# Editing an antibody Fv against a Glaciecola RanBP2-type domain-containing protein

The most distinctive residue of this site was the target's N-terminal methionine, which lay between the antibody's heavy and light chains. Nearby were strands bearing aromatic and basic side chains. The target was a RanBP2-type domain-containing protein from Glaciecola, and the binder an antibody Fv.

Target sequence: MQRFFRHHDRFHVYQVKSILDDAGIPCFVKNELVQGAIGEIPPMDSEPEIWLQDSEWQSKAQKILDSFYQEQAAISADNKNDWACAHCGQMNEFQFAICWKCQEPRVKDTGQS

Starting design: VH: QITLKESGPTLVKPTQTLTLTCTFSGFSFSTDGLFISWIRQPPGKALEWLASIYWDDYKSYNPSLKSRLTVTKDTSKNQVVLTMTNMDPVDTATYYCARLYEPVFDYWGQGTLVTVSS VL: DIQMTQSPSSLSTSVGDRVTITCRASQDILDAVAWYQQKPGKAPKLLIYDAKRLQSGVASRFSGSGSGTDFTFTISSLQPEDVATYFCQQFVTDPLTFGQGTKLEIK

The predicted pose of the binder on its target:
């Protein structure tokens, strides 16, 4: 076995897991179980991890992950930076099109070069 | 109650094939991320991982020994079987089966000493 | 392969003493270390996993610390029942590898 991927965002871990599964890479997720499922409780601060069932898959898995990040970067090219709301000044993560605090839309042509 | 127990011959001649059986109880071998491994300990030396078999029947082997090892399971009998070919006196060791499920090896069998001698 | 090197190889000390055992990995393994106790003629017993986490049912006098390549196992106050061999194991990648062990005895 080999530890391959750890991330605080559970959605992202399962996204990567799905990509590896689609490529036929033998792997499993550690720390996905909730309290009491087997009577052994993982620590509450444990992040989910993807483990390869054999280290022989590491090179292929890494190439797949790298290609995925390259593709995601290309798809998300327009909104890569966190932004300040023009209305209330609140910082928002780049994936939000509307300010979470005041619900005003992102102004995307300001200061563009 | 989770238990594992190794069984098989305790004396093997050089060049013979060793077959060991791990019989387990108290858990289902169908849980994702669960696997059983064979680990040996030569007298007075470090433990050495040999092979693992996963819930989904995936198998992994120590690369230094891969050509000599075969691991299989029979879930209907709650058994995992190790076969090691071409035994040599340096393979004299206590052989353990152990369960891994988050965290690491959490349950071990009592071990069985296998002596390889002519 | 990742080598796990323990120090010391043996230790003789008194009941109530603090015991410290170290383990060094040949490469960065983050926190992927476990510590086991093995009494003579018995199977190993898991004490510590993920470098610092205490296994359920294990006494609180046992602890672990470290990250990267250098790891420490501590018994805060040695008890008579703690006479055993202790060893570390990395579980970041196969082949899974173990330290050579530390034999702990009471004077």
């Amino acid at each position: 076995m080999q530890r391959f991927f750890r991330h605080h965002d559970r959605f992202h871990v399962y996204q990567v897991k799905s990509i590896l599964d689609d490529a036929g890479i033998p792997c499993f997720v550690k720390n996905e179980l909730v309290q009491g499922a087997i009577g052994e409780i993982p620590p509450m601060d444990s992040e989910p991890e993807i483990w390869l069932q054999d280290s022989e898959w590491q090179s292929k898995a890494q190439k797949i992950l790298d290609s995925f990040y390259q593709e995601q970067a290309a798809i998300s090219a327009d909104n890569k930076n966190d932004w300040a709301c023009a209305h209330c000044g609140q910082m928002n993560e780049f994936q939000f099109a509307i300010c979470w605090k005041c619900q005003e839309p992102r102004v995307k042509d300001t200061g563009q070069s | 109650q989770i238990t594992l127990k190794e069984s098989g011959p305790t004396l093997v001649k050089p060049t013979q094939t060793l077959t060991l059986t791990c019989t387990f109880s108290g858990f289902s071998f169908s849980t994702d991320g669960l696997f059983i491994s064979w680990i040996r300990q030569p007298p007075g030396k470090a433990l050495e991982w040999l092979a693992s078999i996963y819930w989904d029947d995936y198998k992994s082997y120590n690369p230094s020994l891969k050509s000599r090892l075969t691991v299989t399971k029979d879930t209907s009998k709650n058994q995992v079987v190790l076969t090691m070919t071409n035994m040599d006196p340096v393979d004299t060791a206590t052989y353990y089966c152990a369960r891994l499920y988050e965290p690491v090896f959490d349950y071990w069998g009592q071990g069985t000493l296998v002596t390889v001698s002519s | 392969d990742i080598q796990m090197t323990q120090s010391p190889s043996s230790l003789s000390t008194s009941v109530g003493d603090r015991v410290t055992i170290t383990c060094r990995a040949s490469q960065d393994i983050l926190d992927a270390v476990a510590w086991y106790q093995q009494k003579p003629g018995k199977a190993p017993k898991l004490l510590i996993y993920d470098a610092k986490r205490l296994q359920s049912g294990v006494a609180s006098r046992f602890s672990g610390s470290g990250s990267g390549t250098d790891f420490t196992f501590t018994i805060s106050s040695l008890q008579p029942e703690d006479v055993a061999t202790y060893f570390c194991q990395q579980f970041v990648t196969d082949p899974l590898t173990f330290g050579q062990g530390t034999k702990l005895e009471i004077k």

All structures and effects on binding were inferred from computational predictions, and none was measured. Numbering is sequential along each chain, with no antibody scheme applied. Each step edited the current lead, initially the starting design.

## Step 1: heavy-chain F35M + W55Y + light-chain D94Y

With heavy-chain F35M + W55Y + light-chain D94Y, predicted affinity fell far below that of the starting design, which was retained. Heavy-chain Phe35 had rested on target Met1, and heavy-chain Trp55 on target Phe28 and Gln53. Light-chain Asp94 had hydrogen-bonded to the target backbone at Met1 and Ser55. The variant could not be placed reliably, so its contacts offered no explanation.

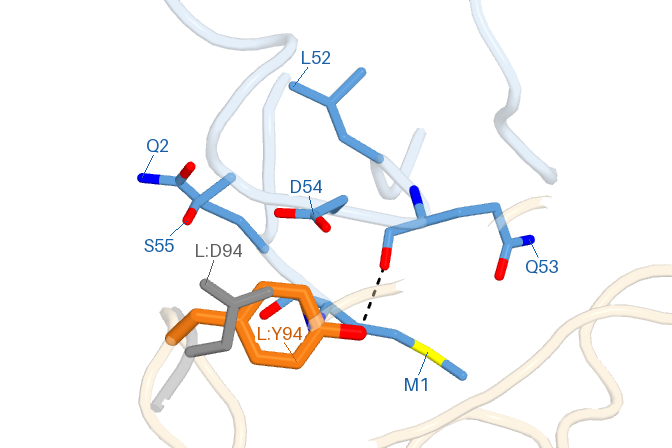
Light-chain D94Y near target Met1, Asp54 and Ser55, with the old side chain gray, the new one orange and target residues blue. Dashes in these pictures mark polar contacts in a single prediction; a bond that most other predictions lack is treated as absent in the text.

## Step 2: light-chain L30D + V92D

According to the prediction, light-chain L30D + V92D bound better, and it became the current lead. Light-chain Leu30 had only grazed target Arg3, whereas its replacement formed salt bridges with target Arg3 and Arg6. Light-chain position 92 lost its backbone hydrogen bond to target Arg3. Charge pairing was the likeliest source of the gain, although neither edit was tested alone.

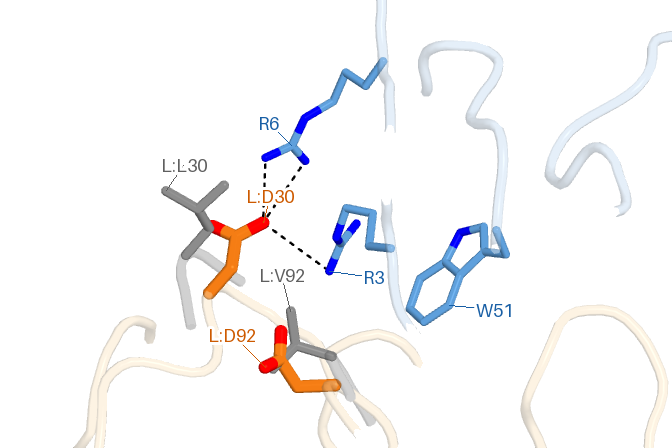
Light-chain L30D + V92D with target Arg3, Arg6 and Trp51.

## Step 3: light-chain A32D

Versus the current lead, light-chain A32D was predicted to bind about equally well and was not kept. The alanine had hardly reached the target. The aspartate paired with target Arg3, but light-chain Asp31 lost its bridge to that arginine, and light-chain Arg53 its bridge to target Asp45. Gains and losses apparently cancelled.

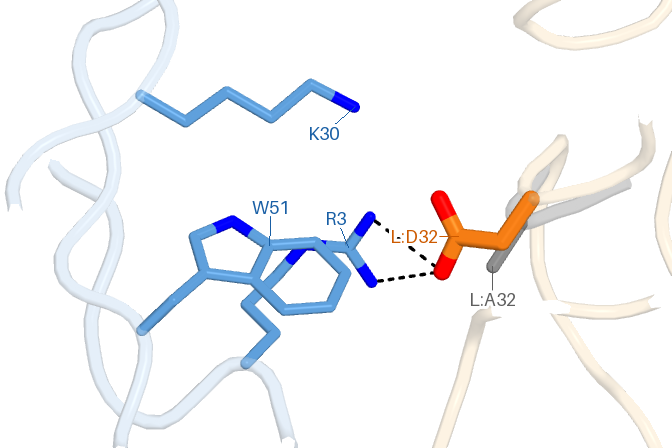
Light-chain A32D with target Arg3, Lys30 and Trp51.

## Step 4: heavy-chain Y58K

Assessed for target binding, heavy-chain Y58K was computed to be weaker than the current lead and was dropped. The tyrosine had lain against target Pro26, Gln53, Asp54 and Trp57, hydrogen-bonding to Glu56 and Trp57. Lysine kept only Pro26, and heavy-chain Tyr54 and Trp55 came away from target Phe28. A flexible chain seemed a poor substitute for the broad ring.

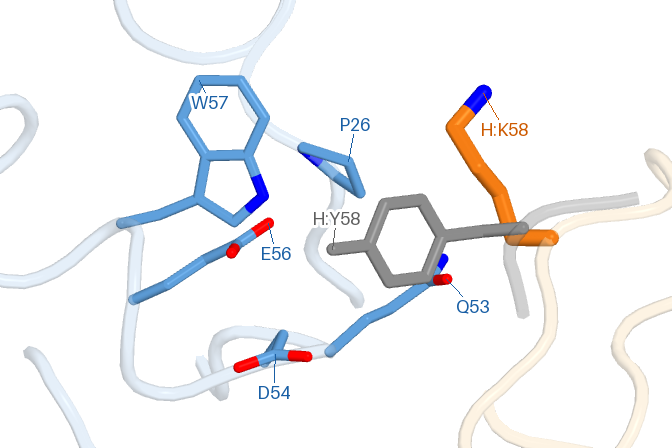
Heavy-chain Y58K with target Pro26, Gln53, Asp54, Glu56 and Trp57.

## Step 5: heavy-chain E102K + light-chain A32Q

The heavy-chain E102K + light-chain A32Q variant was expected to bind less tightly than the current lead and was discarded. Heavy-chain Glu102 had contacted target Lys30 and the Asn31 backbone. Lysine instead reached target Phe28, the Val29 backbone and Glu32, forming a salt bridge with the last. Light-chain Gln32 settled on target Trp51 while light-chain Phe91 left it. Either rearrangement could have outweighed the new pairing.

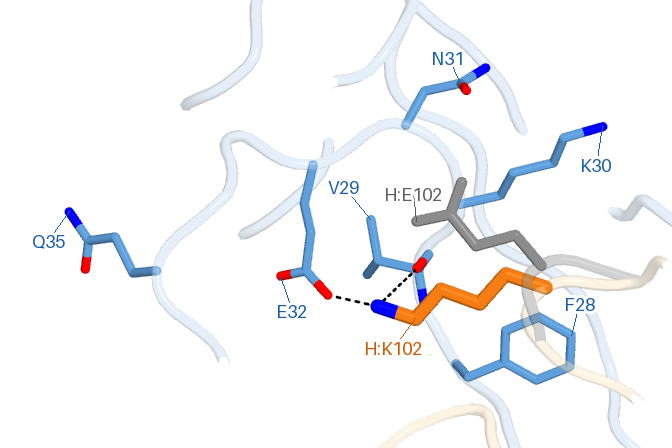
Heavy-chain E102K with target Phe28, Val29, Lys30, Asn31 and Glu32.

## Step 6: light-chain Q55H

The modelled complex suggested that light-chain Q55H left binding essentially unchanged, so the current lead stood. Glutamine had made no lasting target contact, while histidine lay against target Glu40 and hydrogen-bonded to it. Further contacts appeared at target Ile38, Gly39 and Glu40, and it was unclear why these brought no benefit.

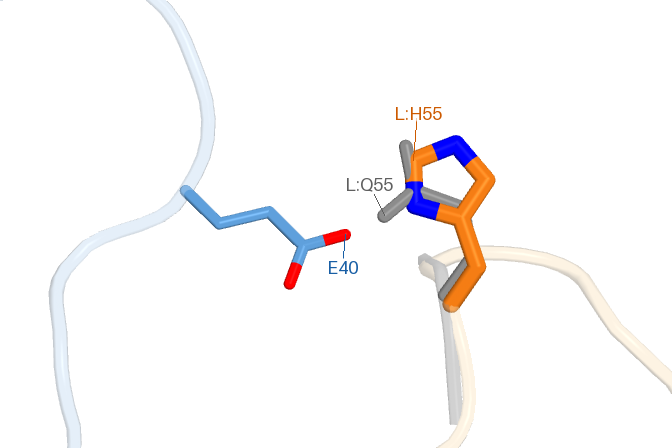
Light-chain Q55H with target Glu40.

## Step 7: heavy-chain Y54F + E102Q + light-chain D92H

With heavy-chain Y54F + E102Q + light-chain D92H, predicted affinity rose, and all three edits entered the current lead. Heavy-chain Gln102 kept the glutamate's contacts with target Lys30 and Asn31 and added a hydrogen bond to the Glu32 backbone. A neutral amide may have sat more comfortably near that acidic residue.

Heavy-chain Phe54 stayed on target Gln53 but lost the tyrosine's hydrogen bond and its contact with target Phe28, which heavy-chain Phe35 picked up. Light-chain position 92 remained peripheral. No single edit could be credited.

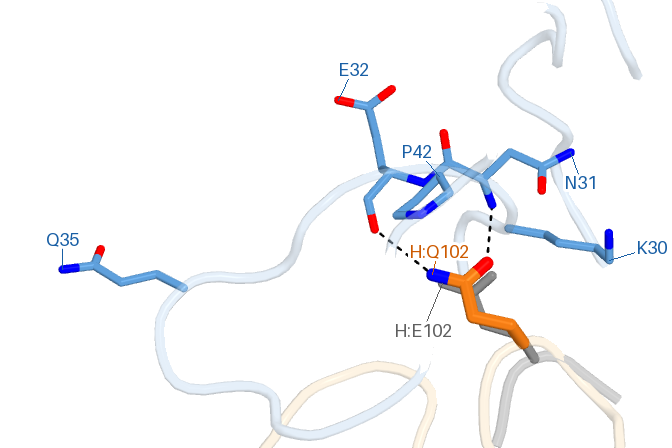
Heavy-chain E102Q with target Lys30, Asn31 and Glu32.

## Step 8: heavy-chain G33P + F35V + F54L

By the prediction, heavy-chain G33P + F35V + F54L bound far worse than the current lead and was rejected. The two phenylalanines had together covered target Met1, Phe28 and Gln53, while the glycine had brushed Phe28. No dependable binding arrangement emerged. Lost aromatic surface and a loop constrained by proline were both plausible causes.

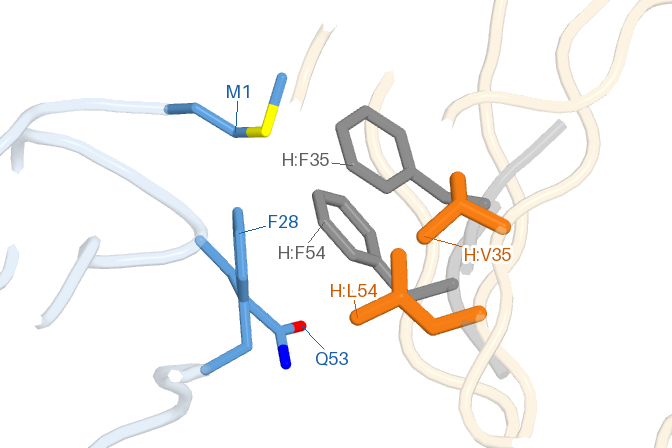
Heavy-chain F35V + F54L with target Met1, Phe28 and Gln53.

## Step 9: heavy-chain V104I + light-chain A32D + V33L

Against the current lead, heavy-chain V104I + light-chain A32D + V33L bound about equally well in the model and was set aside. Neither valine site engaged the target consistently, before or after. Light-chain Asp32 paired with target Arg3 and touched Trp51, but light-chain Asp31 and Asp30 lost their bridges to target Arg3 and Arg6, respectively.

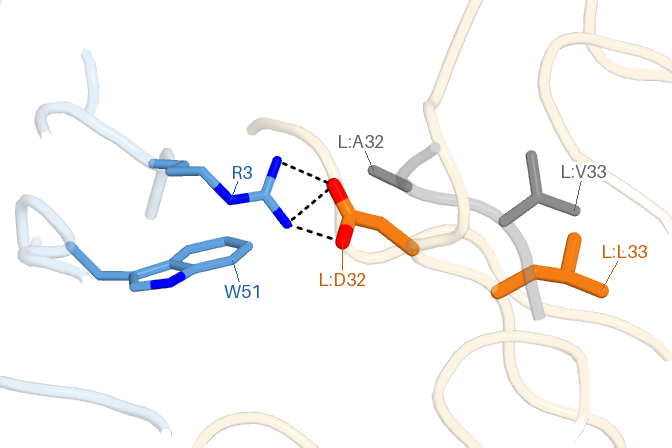
Light-chain A32D + V33L with target Arg3 and Trp51.

## Step 10: heavy-chain Y101F

Target binding by heavy-chain Y101F was computed to be about as strong as that of the current lead, which stayed. Phenylalanine preserved the tyrosine's packing against target Ala37 and Gly39 and also reached Val34. The hydroxyl therefore appeared dispensable beside these nonpolar residues.

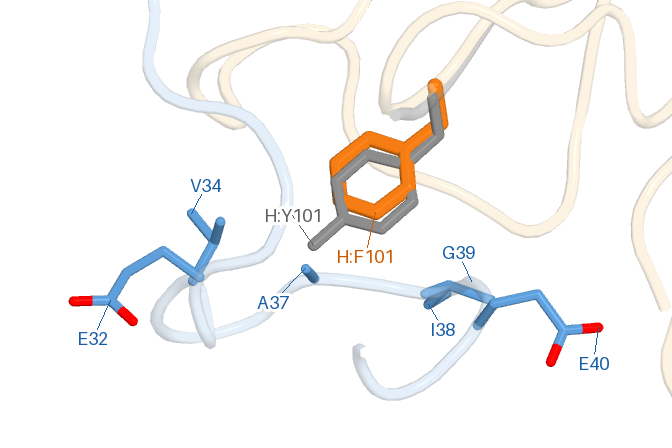
Heavy-chain Y101F with target Val34, Ala37, Ile38 and Gly39.

## Step 11: light-chain K52T

The light-chain K52T variant was expected to bind about as tightly as the current lead and was not adopted. Neither lysine nor threonine held a steady target contact, which probably explained why removing the charge mattered so little.

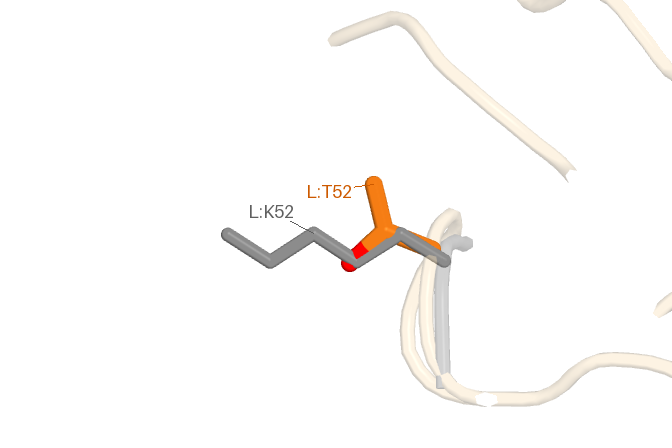
Light-chain K52T, with no target residue close enough to be drawn.

## Step 12: heavy-chain F54Y + P103T

Modelling suggested that heavy-chain F54Y + P103T did not appreciably change binding, and the current lead remained. Tyrosine recovered its hydrogen bond to the target Gln53 backbone. Threonine filled the proline's place among target Met1, Phe28, Lys30 and Trp51 and hydrogen-bonded to Lys30. Contacts lost at target Glu32 and Glu40 may have offset these additions.

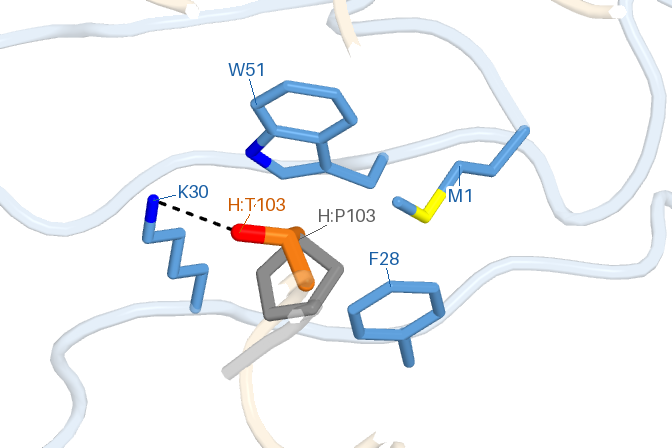
Heavy-chain P103T with target Met1, Phe28, Lys30 and Trp51.

## Step 13: heavy-chain S60I + light-chain R53K + F91W

With heavy-chain S60I + light-chain R53K + F91W, predicted affinity decreased, so the current lead was kept. Heavy-chain Ile60 put a nonpolar group against target Asp54, where serine had supplied a hydrogen bond. Light-chain Lys53 exchanged the arginine's salt bridge to target Asp45 for a hydrogen bond to Ser46. Light-chain Trp91 retained target Trp51 and added Lys30, but heavy-chain Trp55 lost target Phe28 and Gln53. Any of the edits could have been responsible.

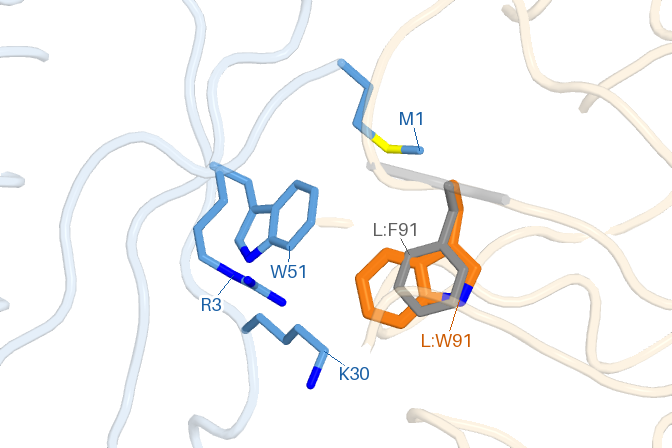
Light-chain F91W with target Met1, Arg3, Lys30 and Trp51.

## Step 14: light-chain A32D

Versus the current lead, light-chain A32D alone was again predicted to bind about equally well and was left out. Aspartate gained the bridge to target Arg3 that alanine could not make, while light-chain Asp31 lost target Arg3 and light-chain Asp30 lost target Arg6. The neighbouring carboxylates seemed to compete for the same arginines.

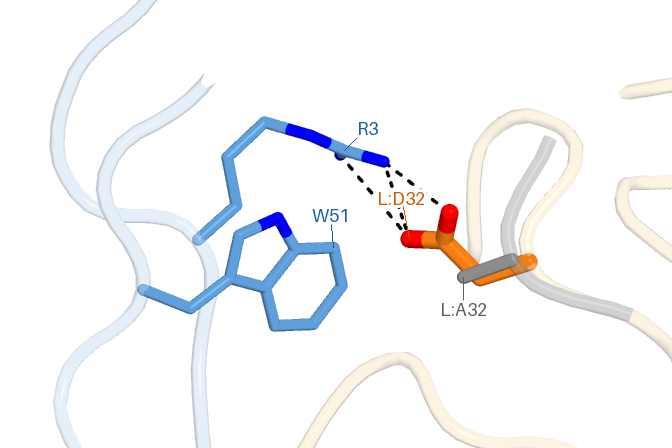
Light-chain A32D with target Arg3 and Trp51.

## Step 15: heavy-chain T31F + Q102D

For heavy-chain T31F + Q102D, computed target binding was weaker than for the current lead, and the pair was dropped. Phenylalanine kept the threonine's contact with target Ala37 but lost Val34. Heavy-chain Asp102 held target Lys30 and Asn31 but lacked the glutamine's bond to the Glu32 backbone. Its shorter reach or negative charge may have contributed.

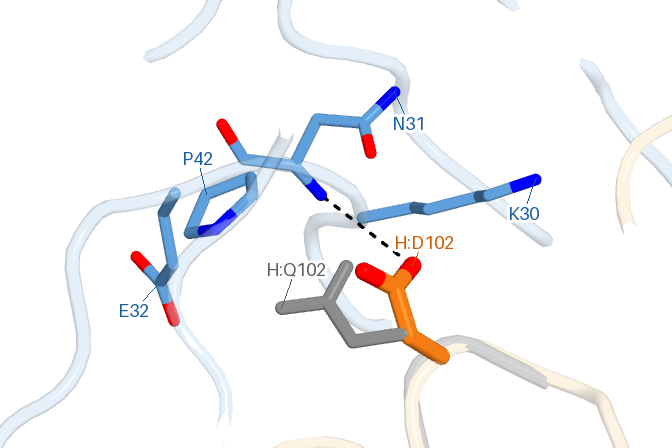
Heavy-chain Q102D with target Lys30, Asn31 and Glu32.

## Step 16: heavy-chain L100G

The heavy-chain L100G variant was expected to bind more tightly and became the current lead. Leucine had only skimmed target Met1, and glycine made no persistent contact. Elsewhere, heavy-chain Phe35, Arg99 and Tyr101 let go of target Phe28, Ile38 and Gly39, respectively. These changes did not explain the gain, though glycine may have relieved crowding or strain in CDR-H3.

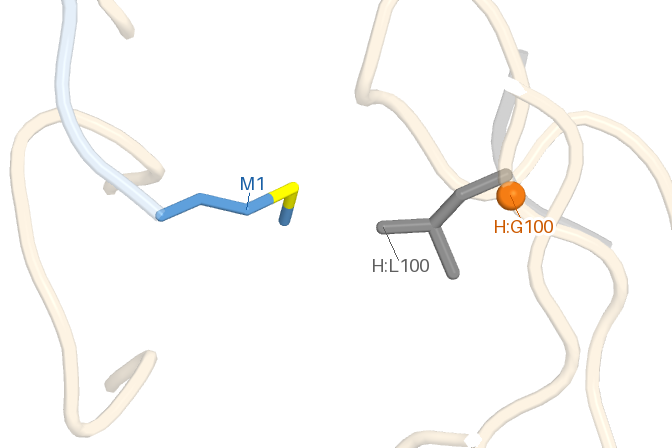
Heavy-chain L100G with target Met1.

## Step 17: heavy-chain F54L + Q102F + light-chain F91I

The modelled complex suggested that heavy-chain F54L + Q102F + light-chain F91I greatly loosened binding, so the current lead stood. Heavy-chain Leu54 lost the ring's contacts with target Met1 and Phe28, and light-chain Ile91 scarcely reached target Trp51. Heavy-chain Phe102 gave up target Asn31 and moved onto Met1, Phe28, Trp51 and Gln53. The binder shifted on the target, and the new ring evidently did not compensate for what was lost.

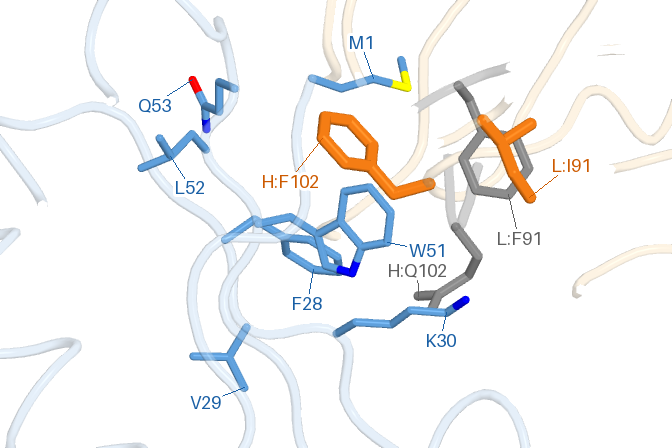
Heavy-chain Q102F + light-chain F91I with target Met1, Phe28, Lys30, Trp51 and Gln53.

## Step 18: heavy-chain F54L

With heavy-chain F54L alone, predicted affinity dropped far below that of the current lead, and the edit was rejected. Phenylalanine had spanned target Met1, Phe28 and Gln53, while leucine retained only Gln53. Heavy-chain Tyr58 also came off target Pro26 and Trp57. Since tyrosine was tolerated here, the requirement seemed to be an aromatic ring, perhaps to seat the rest of CDR-H2. This edit may also have contributed heavily in steps 8 and 17.

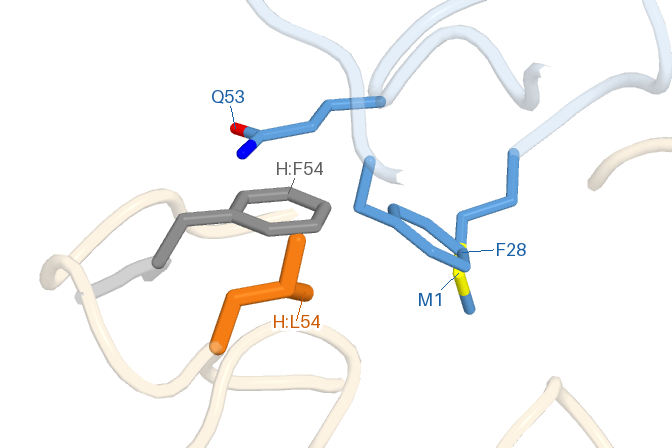
Heavy-chain F54L with target Met1, Phe28 and Gln53.

## Final design: heavy-chain Y54F + L100G + E102Q + light-chain L30D + V92H

The best design came from step 16 and incorporated steps 2 and 7. It was predicted to bind far better than the starting design, with a confidently modelled interface.

Final sequence: VH: QITLKESGPTLVKPTQTLTLTCTFSGFSFSTDGLFISWIRQPPGKALEWLASIFWDDYKSYNPSLKSRLTVTKDTSKNQVVLTMTNMDPVDTATYYCARGYQPVFDYWGQGTLVTVSS VL: DIQMTQSPSSLSTSVGDRVTITCRASQDIDDAVAWYQQKPGKAPKLLIYDAKRLQSGVASRFSGSGSGTDFTFTISSLQPEDVATYFCQQFHTDPLTFGQGTKLEIK

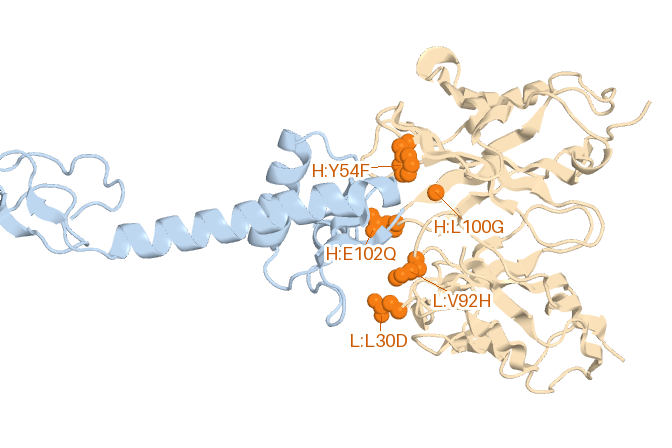
The whole final complex, with the target pale blue, the binder pale orange and side chains that differ from the start as orange spheres.

## What this target wants from a binder

The predictions favored aromatic cover over target Met1, Phe28 and Gln53, extending to Pro26 and Trp57. Single edits gave the firmest evidence: heavy-chain position 54 did best with a ring, and heavy-chain position 58 preferred tyrosine to lysine. Heavy-chain Phe35, Trp55 and Pro103 also packed on this surface, with light-chain Phe91 on target Trp51, but these were edited only in combinations.

Around that core, the favored designs matched the target's polar groups. Light-chain Asp30 and Asp31 faced the target's Arg3 and Arg6 patch, light-chain Asp50 paired with target Lys30, and light-chain Arg53 with target Asp45. Light-chain Asp94 hydrogen-bonded to target Met1 and Ser55, and heavy-chain Ser60 to target Asp54. In CDR-H3, the predictions favored glycine over leucine at heavy-chain position 100 and, less certainly, neutral glutamine at 102.

They argued against replacing the central rings with nonaromatic side chains. They also showed no benefit from another acid at light-chain position 32, or from extra contacts along target Val34 to Glu40.